# Refining a minibinder against bacterial RidA

The target is RidA, a bacterial enamine deaminase. Its binding site is a mostly helical surface bordered by loops, and the binder is a 68-residue helical miniprotein. The structures and binding effects described here, however plausible, are computed predictions and not measurements.

Target sequence: MYTLLKTTPPLLLAALLLATAAHAGEYRKVVNPDHLSDTTQYGYSQGTIVMPGARTIYVAGQIGISDTGPNDFQSQVDRSFENLAAVLVAANSRPTNVVKITLLVKGMDEEKLAYLVKKRRAFFGSEPPASTLIPVPELALPTINFEIDAIAIVTE

Starting binder: SEEEYQKKLKKLQKLIIKAAAKGGEAFDKLAEKVGEKYKENGDGDISEDMVDEFIEKFEDFRKEIEAQ

Co-folded model of the target and the binder:
Amino acid sequence: MYTLLKTTPPLLLAALLLATAAHAGEYRKVVNPDHLSDTTQYGYSQGTIVMPGARTIYVAGQIGISDTGPNDFQSQVDRSFENLAAVLVAANSRPTNVVKITLLVKGMDEEKLAYLVKKRRAFFGSEPPASTLIPVPELALPTINFEIDAIAIVTE
Amino acid sequence: SEEEYQKKLKKLQKLIIKAAAKGGEAFDKLAEKVGEKYKENGDGDISEDMVDEFIEKFEDFRKEIEAQ
Repeated sequence: MYTLLKTTPPLLLAALLLATAAHAGEYRKVVNPDHLSDTTQYGYSQGTIVMPGARTIYVAGQIGISDTGPNDFQSQVDRSFENLAAVLVAANSRPTNVVKITLLVKGMDEEKLAYLVKKRRAFFGSEPPASTLIPVPELALPTINFEIDAIAIVTE
Repeated sequence: SEEEYQKKLKKLQKLIIKAAAKGGEAFDKLAEKVGEKYKENGDGDISEDMVDEFIEKFEDFRKEIEAQ
């Protein structure tokens, strides 16, 4: 009964997300002072600023372990970003609305950094969020190699 | 049927999430085109024909990204 009165909530949310895409630029700006390094080539900005009128979503840390594998670092990163995208879409947001991320990486090395740079560039585009990457000795479970949280705007 | 319609909606949602996970301005451009089409047909529920159209657009997007 109640479900019939709420016909297509996931699709309605997707449609609302698509309808609000054009408004992100009014509420979100990147801050990259000329005298600091150009970090956008590495997939993040020195800062972001949010203007009045946008709502905010705080996305819990997303991980990418799977019962069916594979669970190598790159696979966990890929699924973590997919899970991040799923939460953003559910909130009527999108990757280009993200303003801040924190990456938690177990066993950090150059190959992992290079992969994350490529991933951030692809996911966030030309005006990426502020970012802090933290090498950690452990995450909540020993099989977890990567975790990402995010703060994003919702411009509804 | 209603069951088929709901299956198509779940498929479309999954395609949107996959497209968003590829990210960037390419997803933004696709999202704007789909949103404009949706607005042209009103604010209510989306017809099955429109769901089919959006599924096709997001499938084409996936194929284009995978070809790169």

The site includes target helix residues E82, A85, A86, V89, P95, T96, A122 and F123, and target loop residues R94, G125 and S126. Each step makes one or more replacements in the best design so far. Residues belong to the binder unless marked as the target's.

## Helix 2 and the neighboring face of helix 1

Step 1 is G24I. G24, at the start of helix 2, forms backbone hydrogen bonds with the backbone of target A122 and F123. With G24I introduced, predicted affinity falls sharply, and the replacement is dropped. The binder can no longer be placed reliably on the target. Glycine lets two backbones approach closely, and a branched side chain probably does not fit without the binder moving.

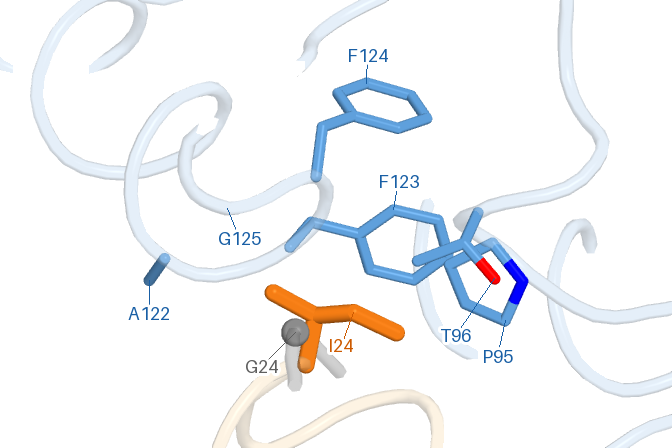
G24I beside target A122, F123 and G125, with the old side chain in gray, the new one in orange and target residues in blue. Dashes in these pictures mark polar contacts in a single prediction; a bond that most other predictions lack is treated as absent in the text.

Step 2, E32M, changes a helix 2 glutamate that only grazes target A22. Our model suggests that E32M has little effect on recognition of the target, so E32 stays. The methionine rests against target H23, but this contact apparently adds little.

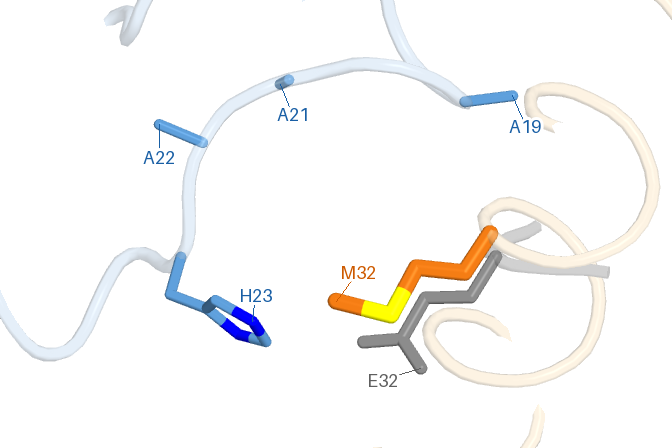
E32M with target A22 and H23.

Step 3 is I17A in helix 1, where the isoleucine sits against target A86 and V89. The I17A variant is expected to lose affinity and is set aside. Alanine reaches target A86 but not V89, and binder K18 stops packing against target E82. The shorter side chain likely leaves part of a hydrophobic patch uncovered.

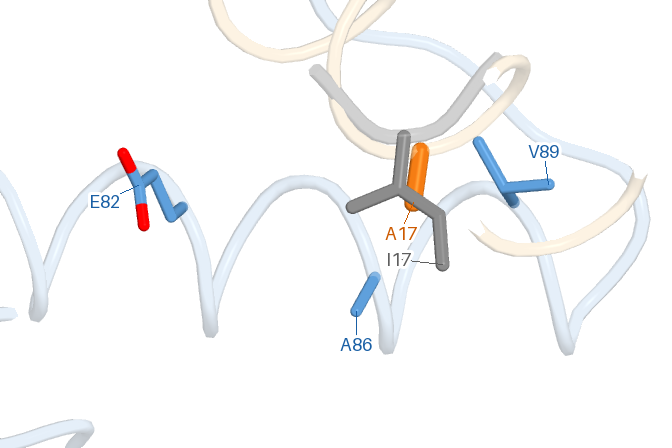
I17A with target E82, A86 and V89.

Step 4 is E25R in helix 2. E25 lies against target G125 and hydrogen-bonds to both the backbone and side chain of target S126. When E25R is applied, modelled binding weakens, so the glutamate stays. Arginine finds no lasting contact. A carboxylate accepts hydrogen bonds whereas an arginine side chain donates them, which probably makes it a poor partner for this loop.

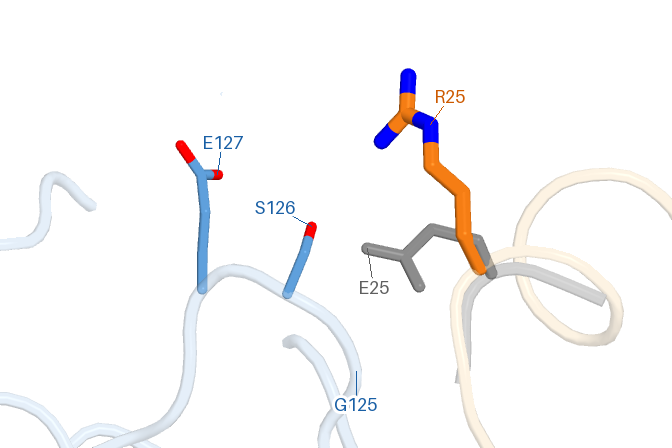
E25R with target G125, S126 and E127.

Step 5, A31G, removes a helix 2 methyl group that brushes target R94. The thing to know about A31G is that it leaves the predicted interaction about as strong as before, and it is not kept. Glycine makes no stable contact, and K18 again loses its packing against target E82. Neither contact seems important, which points to the shortened side chain itself as the problem in step 3.

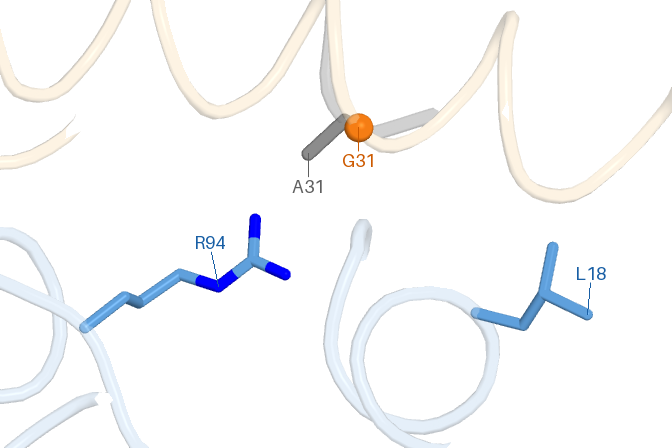
A31G with target L18 and R94.

## Along helix 1 to the turn

Step 6 is A20L. In helix 1, A20 lies just within reach of target A85, V89, P95 and F123. The binder with A20L is predicted to fall far short of the best design so far and is discarded. Leucine packs against target A85 and P95, and binder Q13 gains a hydrogen bond to the backbone of target L12. However, G24 loses its bond to target F123, I16 its packing against target V89, and D28 its packing against target T96. The larger side chain likely acts as a wedge in a space sized for alanine.

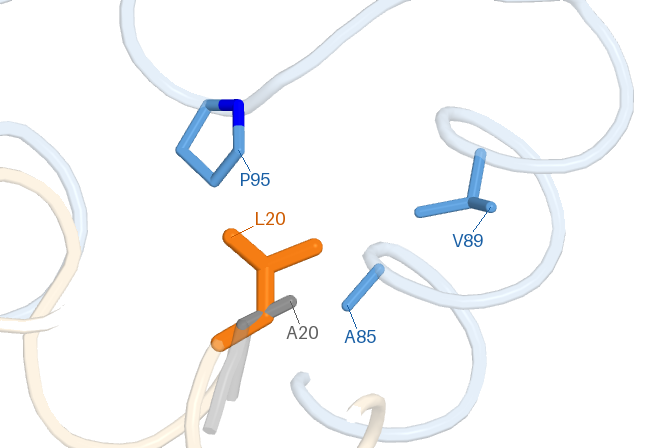
A20L with target A85, V89 and P95.

Step 7 combines L12R and Q13A in helix 1 with V34A in helix 2. None of the original residues touches the target consistently. With all three introduced, computed affinity drops steeply, and none is retained. No reliable bound arrangement emerges, and the old contacts do not explain why. Losing two hydrophobic side chains may disturb the binder's own core, though no single replacement can be blamed.

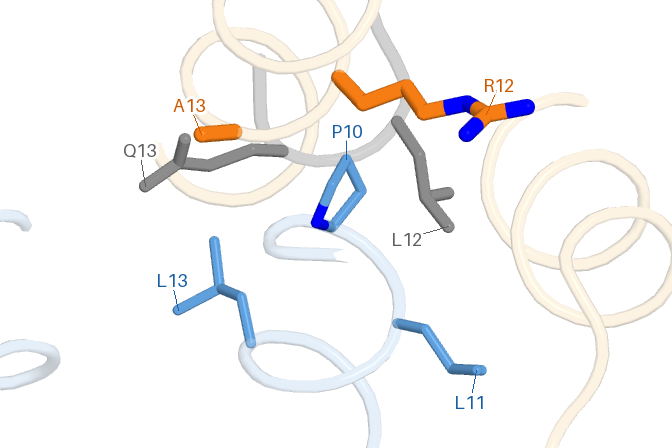
L12R and Q13A with target P10, L11 and L13.

Step 8 is K22L, at the end of helix 1, where lysine lightly touches target A122 and F123. Our model suggests that K22L enhances recognition of the target, and this becomes the best design so far. Leucine only grazes target A122, and K18 no longer packs against target E82, so the contacts do not account for the gain. Leucine may steady the end of the helix.

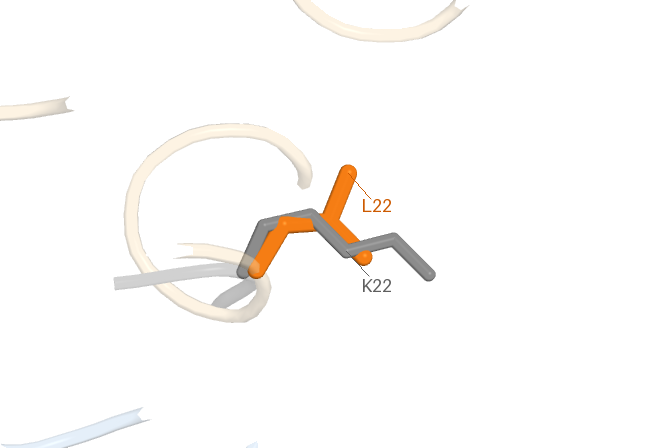
K22L, with no target residue close enough to be drawn.

Step 9 applies I16L, L22R and D45T to the K22L design. Here the old contacts are all faint: I16 in helix 1 with target A15 and V89, L22 with target A122, and loop residue D45 with target T7, T8 and L12. This variant is expected to lose a great deal of affinity and is rejected. Binder L16 meets target L16, R22 hydrogen-bonds to the backbone of target A122, and T45 lies against target K6 and T7. These added contacts do not explain the loss. Giving up L22 may contribute, but its effect is not isolated.

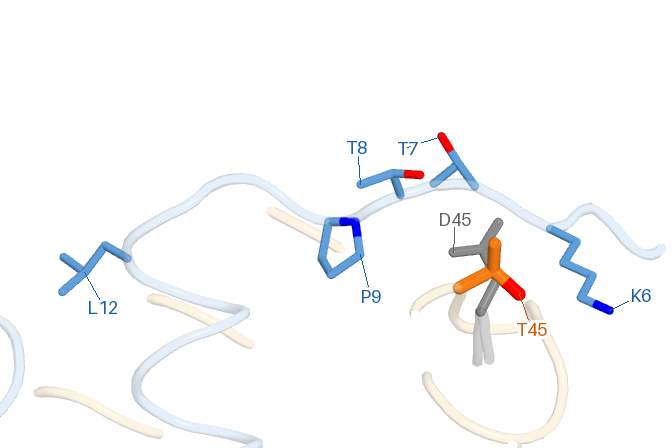
D45T with target K6, T7 and T8.

## Both helices across the site

Step 10 combines A21S, G24I and G35Q. A21 in helix 1 rests on target E82, G24 bonds to the backbone of target A122, and G35 in helix 2 skims target A19. When these are applied, predicted binding persists roughly unchanged, and they are not carried forward.

The binder shifts on the target. S21 contacts target E82 and F123, Q35 grazes target L17, and I24 keeps the backbone bond while packing against target R94, P95, T96, F123 and F124. Binder I17 and K18 gain packing, but D28 lets go of target T96. The replacement that was so costly alone in step 1 is tolerated in this company, perhaps because the shift makes room for it.

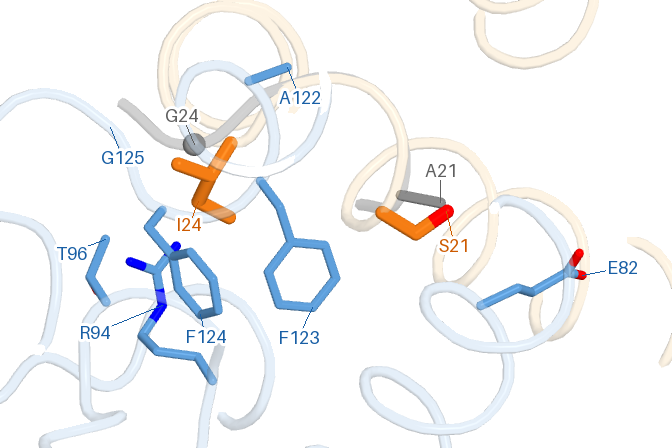
G24I and A21S with target E82, R94, T96, A122 and F123.

Step 11 is Q13E in helix 1, where the glutamine now leans on target L11. Q13E leaves the computed strength of the interaction essentially alone, so it is not adopted. Glutamate packs against target L11 and L12 and hydrogen-bonds to the latter's backbone. As in step 2, extra contact with the target's N-terminal stretch seems to count for little.

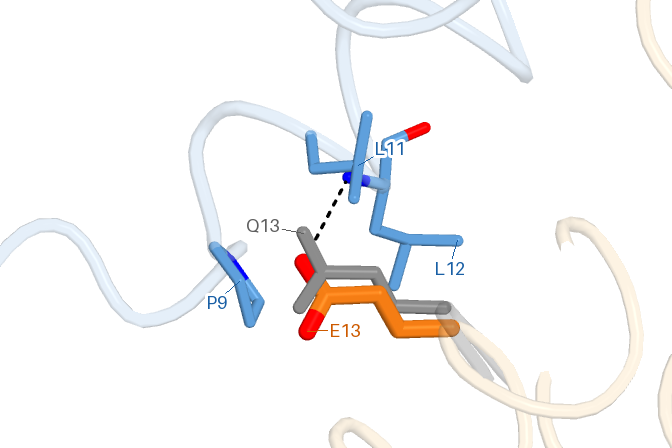
Q13E with target P9, L11 and L12.

Step 12 brings together A21H, D28Q and A31I. A21 sits against target E82, and A31 brushes target L18 and A19. D28, in helix 2, forms a salt bridge with target R94 and both packs against and hydrogen-bonds to target T96. In the prediction, this binder badly underperforms the best design so far and is dropped.

The binder moves, with H21 packing against target F81, E82 and F123 and hydrogen-bonding to target K119 and the backbone of target D78. I31 makes only glancing contacts, and Q28 keeps just the hydrogen bond to target T96. The salt bridge to target R94 is gone, as is the one between binder K18 and target E82. Lost charge pairing and crowding at position 21 are both plausible causes.

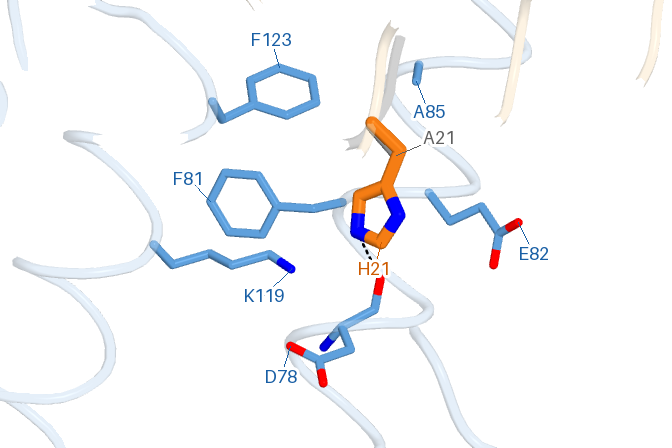
A21H with target D78, F81, E82, K119 and F123.

Step 13 is I17L, at an isoleucine that currently packs against target A86. With I17L introduced, predicted affinity falls a long way, and I17 stays. Leucine still meets target A86 and also reaches target L11, so the contacts alone offer no explanation. Together with I17A, this suggests that the position depends on isoleucine's shape, branched close to the backbone, as well as its hydrophobicity.

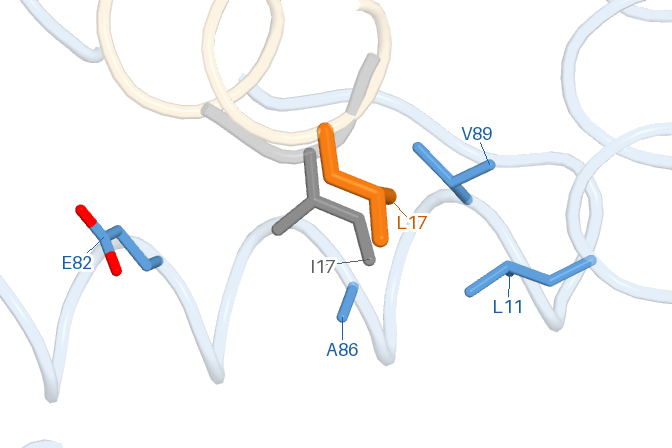
I17L with target L11, A86 and V89.

## The turn and the flanks of the interface

Step 14 combines Q13R, A21S and G23N. Q13 contacts target L11, A21 contacts target E82, and G23, in the turn between the helices, grazes target A122 and F123. Our model suggests that the trio improves recognition of the target, making this the best design so far.

R13 has no lasting contact, while S21 and N23 touch what their predecessors did. The binder shifts, however, so that I17 gains packing against target A85 and V89 and binder L9 leaves target P9. Better seating of I17 is a likely reason for the gain, although no one replacement can take the credit.

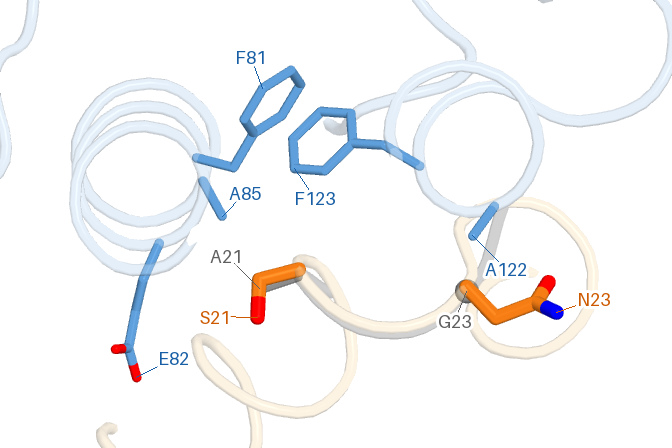
A21S and G23N with target E82, A122 and F123.

Step 15 makes K39G in this new design, at a helix 2 lysine with no regular target partner. The K39G variant is expected to keep about the same affinity and is not taken up. Glycine comes just within reach of target L18, suggesting a position too peripheral to matter much.

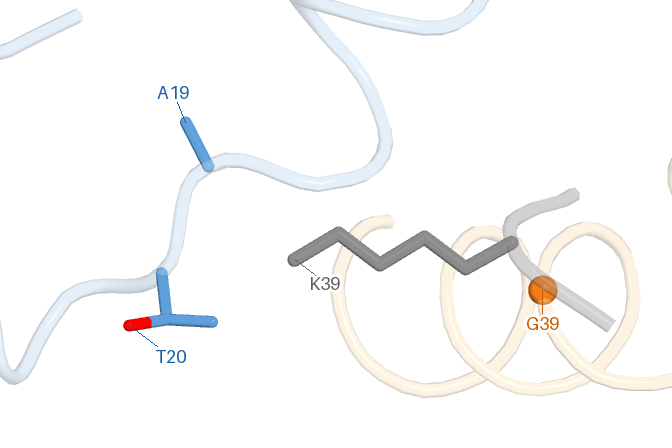
K39G with target A19 and T20.

Step 16 combines S21N, A31L and I46Y. S21 rests on target E82, A31 skims target R94, and loop residue I46 has no stable target contact. When these are applied, modelled binding weakens, and they are discarded. N21 adds contact with target F123, L31 packs against target T20 with a backbone hydrogen bond, and I16 settles against target V89. Y46 lies on target L13, A14 and L17 and bonds to the backbone of the first. These gains leave the decline unexplained, though the bulkier residues may strain the fit.

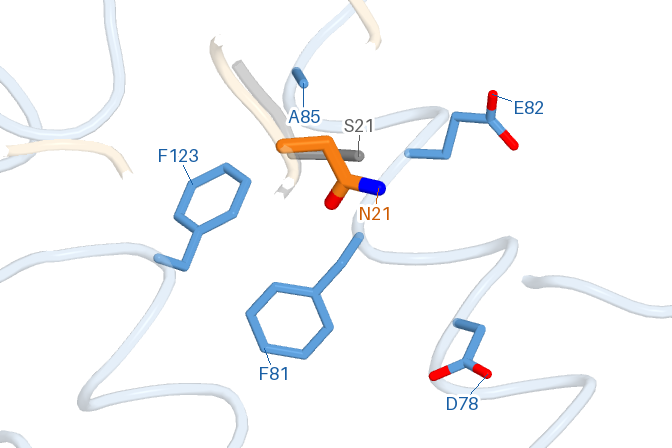
S21N with target F81, E82 and F123.

## The interface as a whole

The best design overall comes from step 14. It carries Q13R, A21S, K22L and G23N, is predicted to bind far better than the starting design, and has a confidently modelled interface.

Final binder: SEEEYQKKLKKLRKLIIKAASLNGEAFDKLAEKVGEKYKENGDGDISEDMVDEFIEKFEDFRKEIEAQ

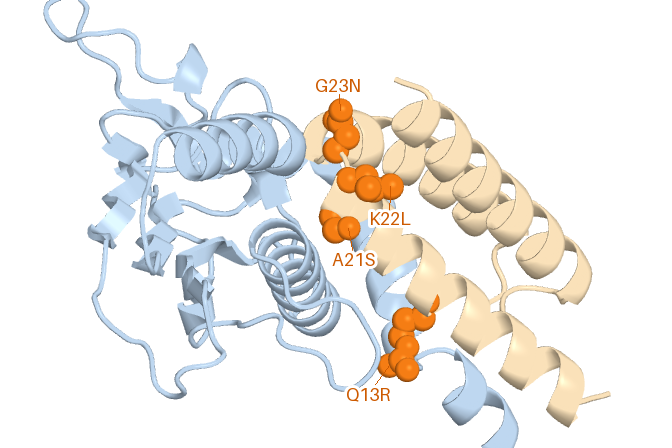
The whole final complex, with the target in pale blue, the binder in pale orange and side chains that differ from the start as orange spheres.

On helix 1, the predictions favor isoleucine at 17 against target A85, A86 and V89, alanine at 20 against target P95, and a small residue such as serine at 21 beside target E82. Leucine at 22 helps despite little direct contact, while R13, S21 and N23 are supported only as a set.

On helix 2, they favor glycine at 24 for backbone bonds to target A122 and F123, and glutamate at 25 for hydrogen bonds to target S126. F27, never varied, packs against target R94. Aspartate at 28 engages target R94 and T96, though it was replaced only alongside other residues.

The predictions argue against shortening or reshaping I17, adding bulk at 20, reversing the charge at 25, or enlarging G24 on its own. More tentatively, they discourage large residues at 21 and the loss of hydrophobic residues that may support the binder's fold. New contacts with the target's N-terminal stretch bring no predicted benefit, so a close fit at the central site appears to matter more than a wider footprint.